The target is the bacterial ribosome-associated translation inhibitor RaiA.

Target sequence: MKVTLTTRHFEPTQALKERIDKKLGRLDKFGRIDHLEIILELDGRIRKAELIAKLRHEVLTAKGEDHNIYNAFLIAYRKLEHQLRNYEERITSHHK

Starting nanobody, numbered sequentially along its chain: QVQLQESGGGLVQPGGSLRLSCAASGRTFNYRAMGWFRQAPGKGREFVASILRYVPLTDYTDSVKGRFTISRDNAKNTMYLQMNNLKPEDTATYYCARFEDQYRRLSVDGPDHWGQGTQVTVSS

Computed backbone of the complex, before any changes:
Amino acid sequence: MKVTLTTRHFEPTQALKERIDKKLGRLDKFGRIDHLEIILELDGRIRKAELIAKLRHEVLTAKGEDHNIYNAFLIAYRKLEHQLRNYEERITSHHK
Amino acid sequence: QVQLQESGGGLVQPGGSLRLSCAASGRTFNYRAMGWFRQAPGKGREFVASILRYVPLTDYTDSVKGRFTISRDNAKNTMYLQMNNLKPEDTATYYCARFEDQYRRLSVDGPDHWGQGTQVTVSS
């Protein structure tokens, strides 16, 4: 999985980069993502995160907002993880 | 379990170059940072370089900045250390390491897995 991190209107700390990196292993475990774009933005008092996952045949996107940038990332992360689980179910032909 | 195997060490003249490789294998690959440490004869093991797994962030000890470049190929599960303009002071056993994601990631206490080491000797 290739990763791009873009930040707008602030400089990310090394600690923030490390926390984000630590979370990406669970997404990569699905084995479906070729490229993940992570866009973090400071917009007034709101922290925004957008995750854009490019799969072989599909693009999944998720957004999160919070007063804390890492929490905004986590909100987007959880939404993307749910989308990946749903995608996995669609492509594996269920016998239920 | 993670297994780490270094290669690419050898004897080289001052000013020369070597490329070290670290192949990681096993069922449990983590999102953890990896790096290189070295141990000169009669000295303790010291940090050389580190790289995160996904997010592009690298760190180097001051004595190798501008001469050494750490990189990784996640598709091959391999980490590299390109060593240019080698000096006699770079002579050491070089160890590949996987960091525990705790507070001492750049110290000898940071890694939870080590390779066997590869010898780099820089001499006339």

All structures and binding changes described here are computational predictions, not experimental observations.

## Trial 1: Position 106

What does L106K, in the binder's CDR3 loop, do?

It is predicted to improve binding. Leu106 has no stable contact with RaiA, and Lys106 only grazes the target's Gln14. However, the binder's Gln102 gains a hydrogen bond to the backbone of target Glu18, so the benefit may come indirectly, through how the loop sits. This variant becomes the template, the best design so far, on which the next change is made.

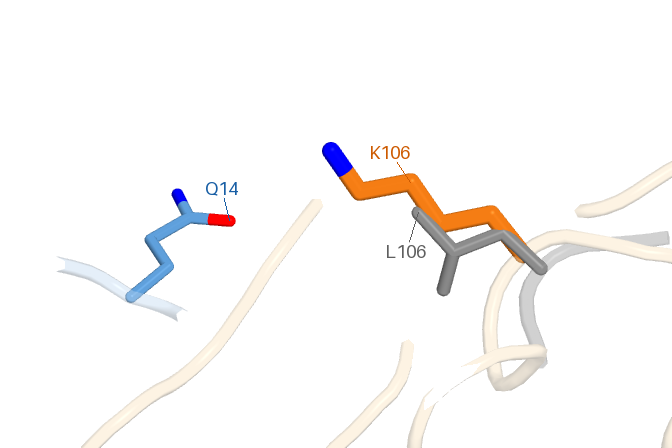
L106K near target Gln14, with the old side chain in gray, the new one in orange and target residues in blue. Each close-up shows one of several predicted models, with close polar atoms joined by dashes; the text goes by what most predictions agree on, which may be fewer bonds.

## Trial 2: Position 103

What happens when Y103G removes an aromatic side chain from CDR3?

The change is predicted to be tolerated, with binding about the same. The binder's Tyr103 rests against target Glu18 and Arg19, whereas glycine hardly reaches Glu18. In this template, the ring's contacts apparently add little. With nothing gained, Tyr103 stays.

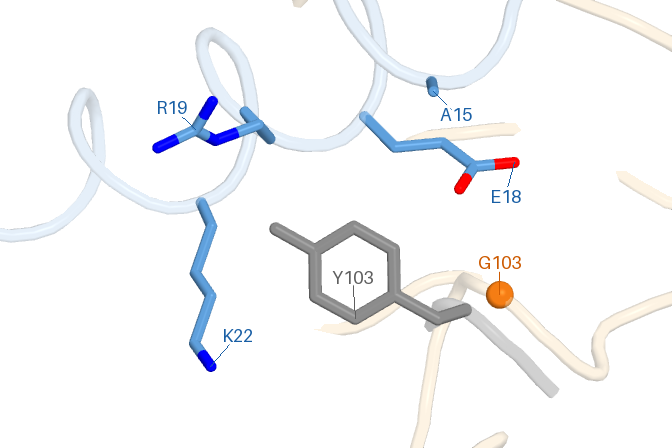
Y103G beside target Ala15, Glu18, Arg19 and Lys22.

## Trial 3: Position 102

How does the binder fare when Q102L makes a polar CDR3 residue hydrophobic?

The modelled interaction gets stronger. Leucine still leans on target Glu18 but gives up glutamine's hydrogen bond to that residue's backbone and its contact with target Lys22. The binder's Tyr103 and Arg105 also stop packing against Glu18. In exchange, its Arg32 hydrogen-bonds to the Glu18 backbone and forms a salt bridge with target Asp21, which may outweigh the losses. Leu102 joins the template.

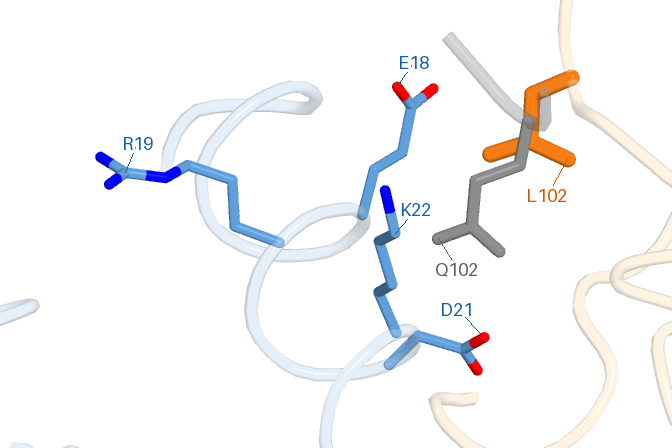
Q102L with target Glu18, Arg19, Asp21 and Lys22.

## Trial 4: Positions 32 and 57

What follows from pairing R32S in CDR1 with L57I in CDR2?

The pair is predicted to be severely damaging, and the template is kept. The variant cannot be placed reliably on RaiA, so only the old contacts offer clues. Serine is uncharged and probably too short to replace the binder's Arg32 against target Glu18, Asp21 and Lys22. Isoleucine branches closer to the backbone than leucine and could fit differently against target Gln14 and Lys17. Either change, or both, may be responsible.

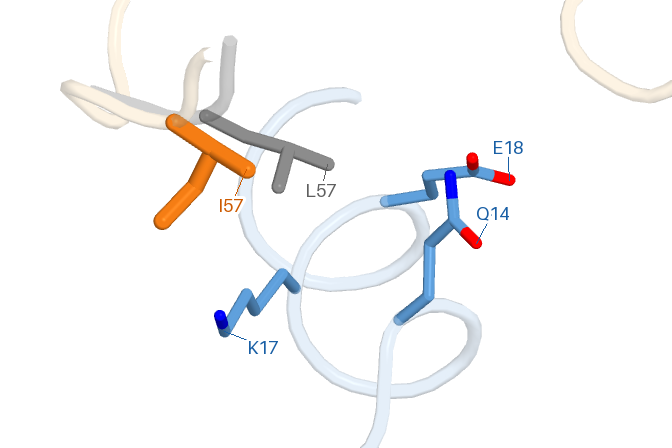
L57I next to target Gln14, Lys17 and Glu18.

## Trial 5: Position 105

R105K exchanges one positive CDR3 residue for another. What is the effect?

It is predicted to impair binding. The binder's Arg105 forms a salt bridge with target Glu18, while lysine only brushes target Gln14 and Glu18. Charge alone seems insufficient: arginine's longer reach and broad guanidinium group probably matter too. The template retains arginine.

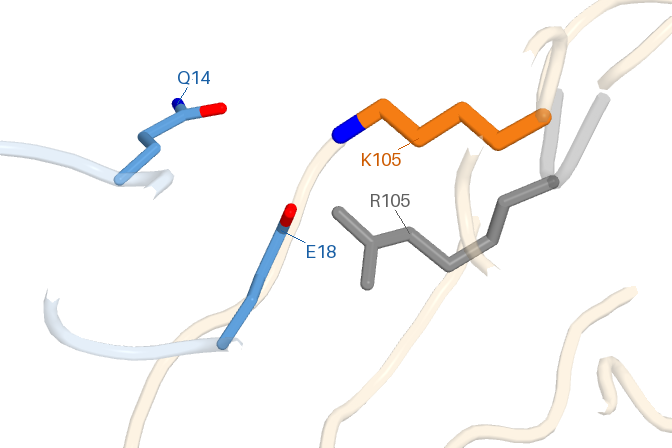
R105K alongside target Gln14 and Glu18.

## Trial 6: Positions 52 and 105

How do L52Y in CDR2 and R105Q in CDR3 perform together?

The modelled interaction gets much weaker, and no trustworthy bound arrangement emerges. The binder's Leu52 sits against target Glu18 and Asp21, where tyrosine may be too bulky, and neutral Gln105 cannot preserve the salt bridge to Glu18. The two effects cannot be separated, and neither change is kept.

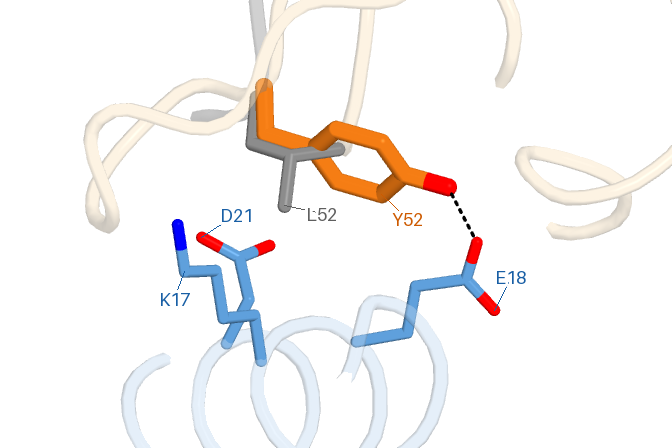
L52Y with target Lys17, Glu18 and Asp21.

## Trial 7: Position 57

What comes of placing an amide in CDR2 with L57Q?

This is predicted to be damaging. The binder's Leu57 lies against target Gln14 and Lys17. Glutamine keeps the Lys17 contact and adds a hydrogen bond to it, but loses Gln14. A hydrogen bond that competes with water may not repay the loss of leucine's nonpolar packing. Leu57 remains.

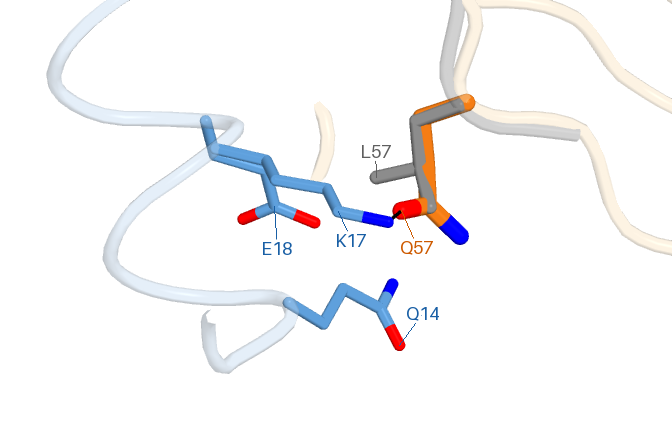
L57Q near target Gln14, Lys17 and Glu18.

## Trial 8: Position 54

Y54S keeps a hydroxyl in CDR2 but removes the ring. How does binding respond?

The change is predicted to impair binding greatly. The binder's Tyr54 nestles among target Met1, Val3, Asp21, Leu24, Gly25 and Asp28, with a hydrogen bond to Asp28 and a backbone hydrogen bond to Asp21. The variant's position on RaiA is uncertain, but serine is presumably too small to cover this patch or reach Asp28. The template keeps Tyr54.

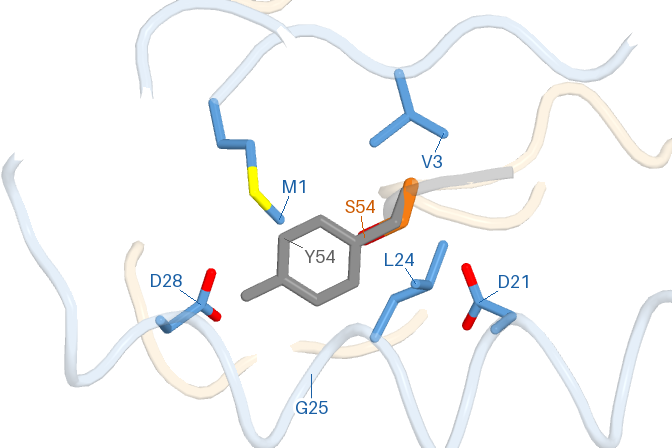
Y54S among target Met1, Val3, Asp21, Leu24, Gly25 and Asp28.

## Trial 9: Positions 32 and 102

What results when R32K in CDR1 accompanies L102P in CDR3?

The modelled interaction becomes far weaker. Lys32 only skims target Asp21 and Lys22, without arginine's salt bridge or hydrogen bond. Pro102 loses leucine's hold on target Glu18 and may also constrain the loop. The binder's Tyr103 and Arg105 regain packing against Glu18, apparently without making up the difference. Neither change can be blamed alone, and both are dropped.

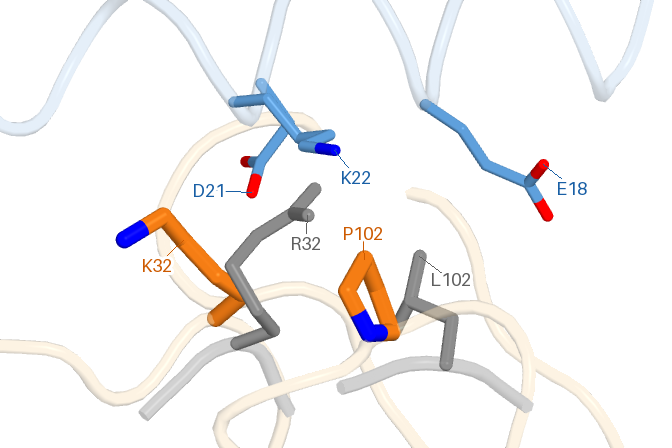
R32K and L102P beside target Glu18, Asp21 and Lys22.

## Trial 10: Positions 32 and 56

What about a charge reversal in CDR1, R32E, together with P56S in CDR2?

The combination is predicted to be advantageous. Arginine's bonds to target Glu18 and Asp21 disappear, but Glu32 forms a salt bridge with target Lys22. The binder's Asp101 now pairs with that lysine too, while its Leu102 settles against Lys22 and its Tyr103 against Glu18. Replacing a positive neighbour with a negative one plausibly suits the lysine.

Position 56 remains peripheral, trading faint contact with target Val3 for faint contact with target Lys17. The contacts point toward R32E, although the trial does not isolate it. Both changes enter the template.

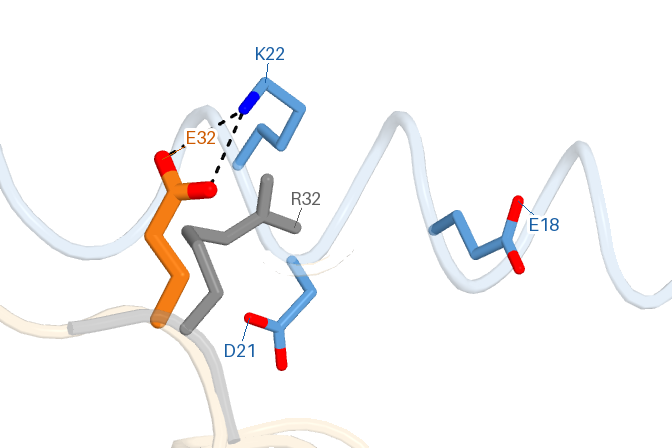
R32E with target Glu18, Asp21 and Lys22.

## Trial 11: Positions 54 and 105

What if CDR2 and CDR3 trade side chains through Y54R and R105Y?

The swap is predicted to impair binding severely, and leaves no dependable model of the complex. Arg54 would bring a charge to the partly hydrophobic patch around target Met1, Val3 and Leu24, and Tyr105 cannot form a salt bridge with target Glu18. Either could explain the loss. The template is unchanged.

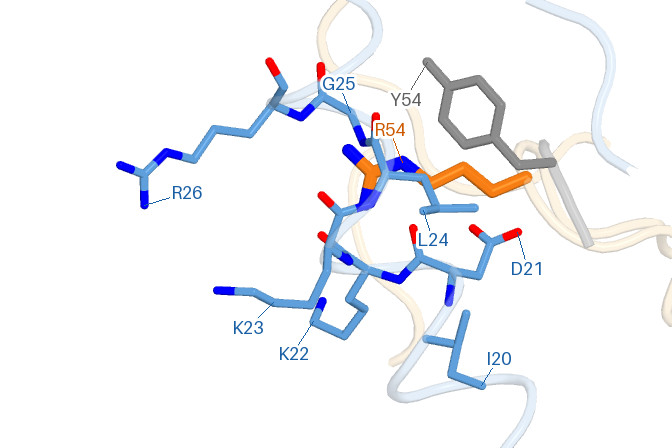
Y54R, with the variant laid onto the earlier design's pose, near target Ile20, Asp21, Lys22, Leu24 and Gly25.

## Trial 12: Positions 32 and 56

How does the design respond to E32G in CDR1 combined with S56P, which restores the CDR2 proline?

Its modelled interaction weakens sharply. Gly32 has no side chain to engage target Lys22, and the binder's Asp101 and Tyr103 lose their interactions with that lysine as well. Pro56 lightly touches target Leu5 and Lys17, and the binder's Val55 gains contact with target Ile20. Since earlier templates accommodate Pro56, glycine is the likelier cause, though it is not tested alone. Glu32 and Ser56 stay.

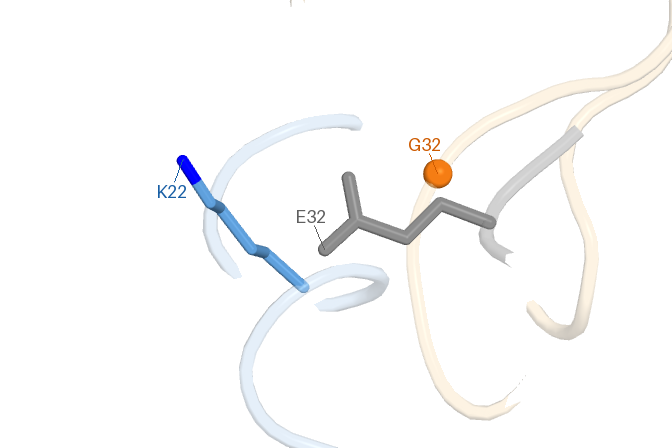
E32G next to target Lys22.

## Trial 13: Position 53

What does introducing proline into CDR2 with R53P do?

It is predicted to be highly damaging. The binder's Arg53 makes a salt bridge with target Asp28, whereas proline rests against target Asp21. Elsewhere, the binder's Tyr31 gains contact with target Asp28 and Lys29, but its Glu32 and Asp101 lose their salt bridges to target Lys22. These wider effects suggest that proline shifts how the nanobody sits. Arg53 is retained.

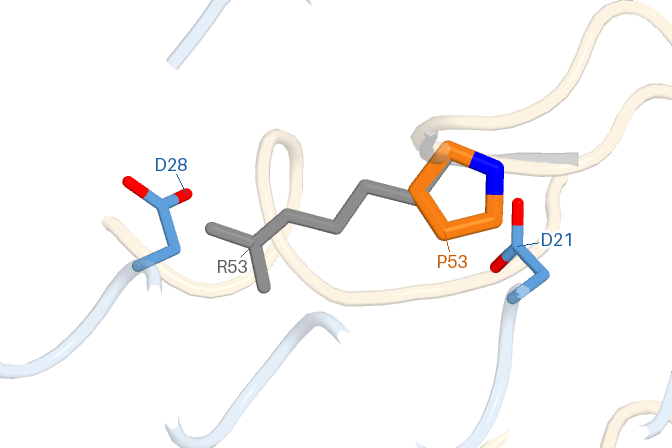
R53P with target Asp21 and Asp28.

## Trial 14: Positions 32 and 52

Where do E32Y in CDR1 and L52N in CDR2 lead?

Together they are predicted to impair binding greatly, and the new contacts cannot be assigned with confidence. Tyr32 lacks the charge to pair with target Lys22, while the polar Asn52 may not reproduce leucine's fit against target Glu18 and Asp21. Each change's share is unknown, and neither is carried forward.

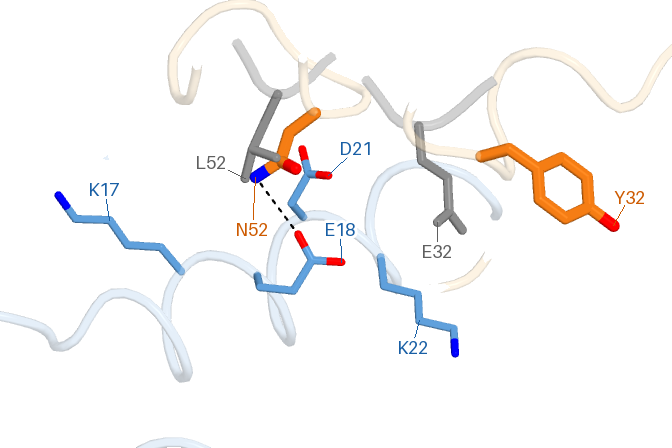
L52N and E32Y alongside target Lys17, Glu18, Asp21 and Lys22.

## Trial 15: Position 32

What happens when E32Q removes a CDR1 charge while preserving the side chain's shape?

Predicted binding is essentially unchanged. Glutamine replaces the salt bridge to target Lys22 with a hydrogen bond. This suggests that a polar partner of suitable length is enough, even without a negative charge. As there is no gain, Glu32 remains in the template.

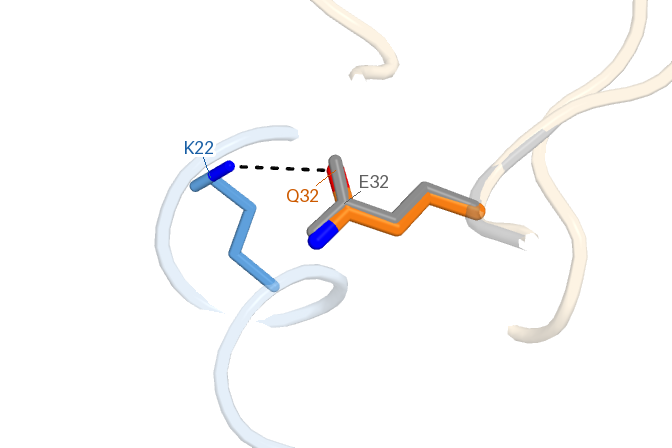
E32Q beside target Lys22.

## Trial 16: Position 103

How does a smaller aromatic ring fare in CDR3, with Y103H?

The modelled interaction gets much weaker, so tyrosine stays. The binder's Tyr103 lies against target Glu18 and Lys22, but histidine makes no lasting contact. The salt bridges from binder Glu32 and Asp101 to Lys22 vanish too, as does Leu102's contact with it. Glycine is tolerated here in trial 2, before these interactions around Lys22 form, so tyrosine's value may depend on its surroundings. A penalty specific to histidine is also possible.

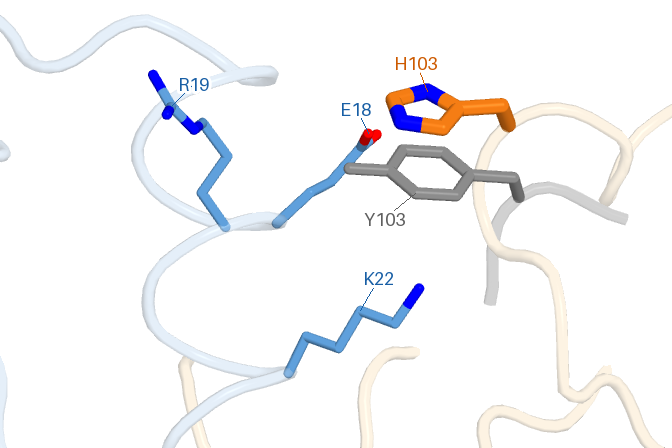
Y103H near target Glu18, Arg19 and Lys22.

## What the predictions favor

The best design overall comes from trial 10. It carries R32E, P56S, Q102L and L106K, and is predicted to bind far better than the starting nanobody, with a confidently modelled interface.

Final sequence: QVQLQESGGGLVQPGGSLRLSCAASGRTFNYEAMGWFRQAPGKGREFVASILRYVSLTDYTDSVKGRFTISRDNAKNTMYLQMNNLKPEDTATYYCARFEDLYRRKSVDGPDHWGQGTQVTVSS

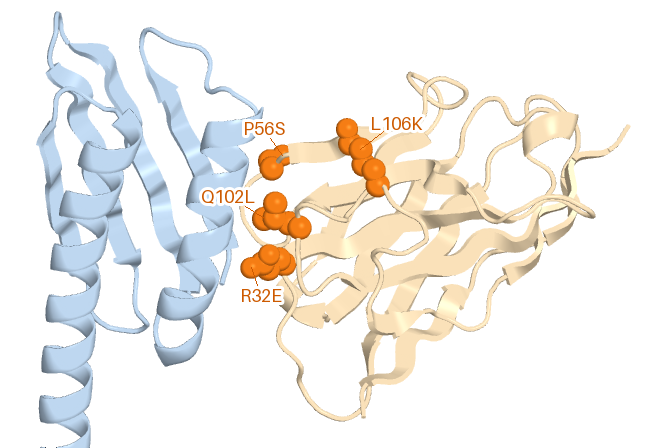
The whole final complex, with RaiA in pale blue, the binder in pale orange and side chains that differ from the start as orange spheres.

The predictions favor a binder that grips the RaiA helix running from Gln14 to Asp28. In CDR2, this means a large aromatic Tyr54 covering target Met1, Val3 and Leu24 and hydrogen-bonding to Asp28, with the backbones of binder residues 54 and 55 bonding to target Asp21. Leucines at binder positions 52 and 57 supply nonpolar packing, and arginines at 53 and 105 pair with target Asp28 and Glu18, respectively.

Around target Lys22, the favored binder offers glutamate or glutamine at 32, an acidic Asp101, and packing from Leu102 and Tyr103. Lysine is preferred to leucine at binder position 106, although direct contacts do not explain why.

The predictions argue against shrinking the binder's Tyr54, putting proline at 53 or glutamine at 57, and assuming that similar residues are interchangeable, as with lysine at 105 or histidine at 103.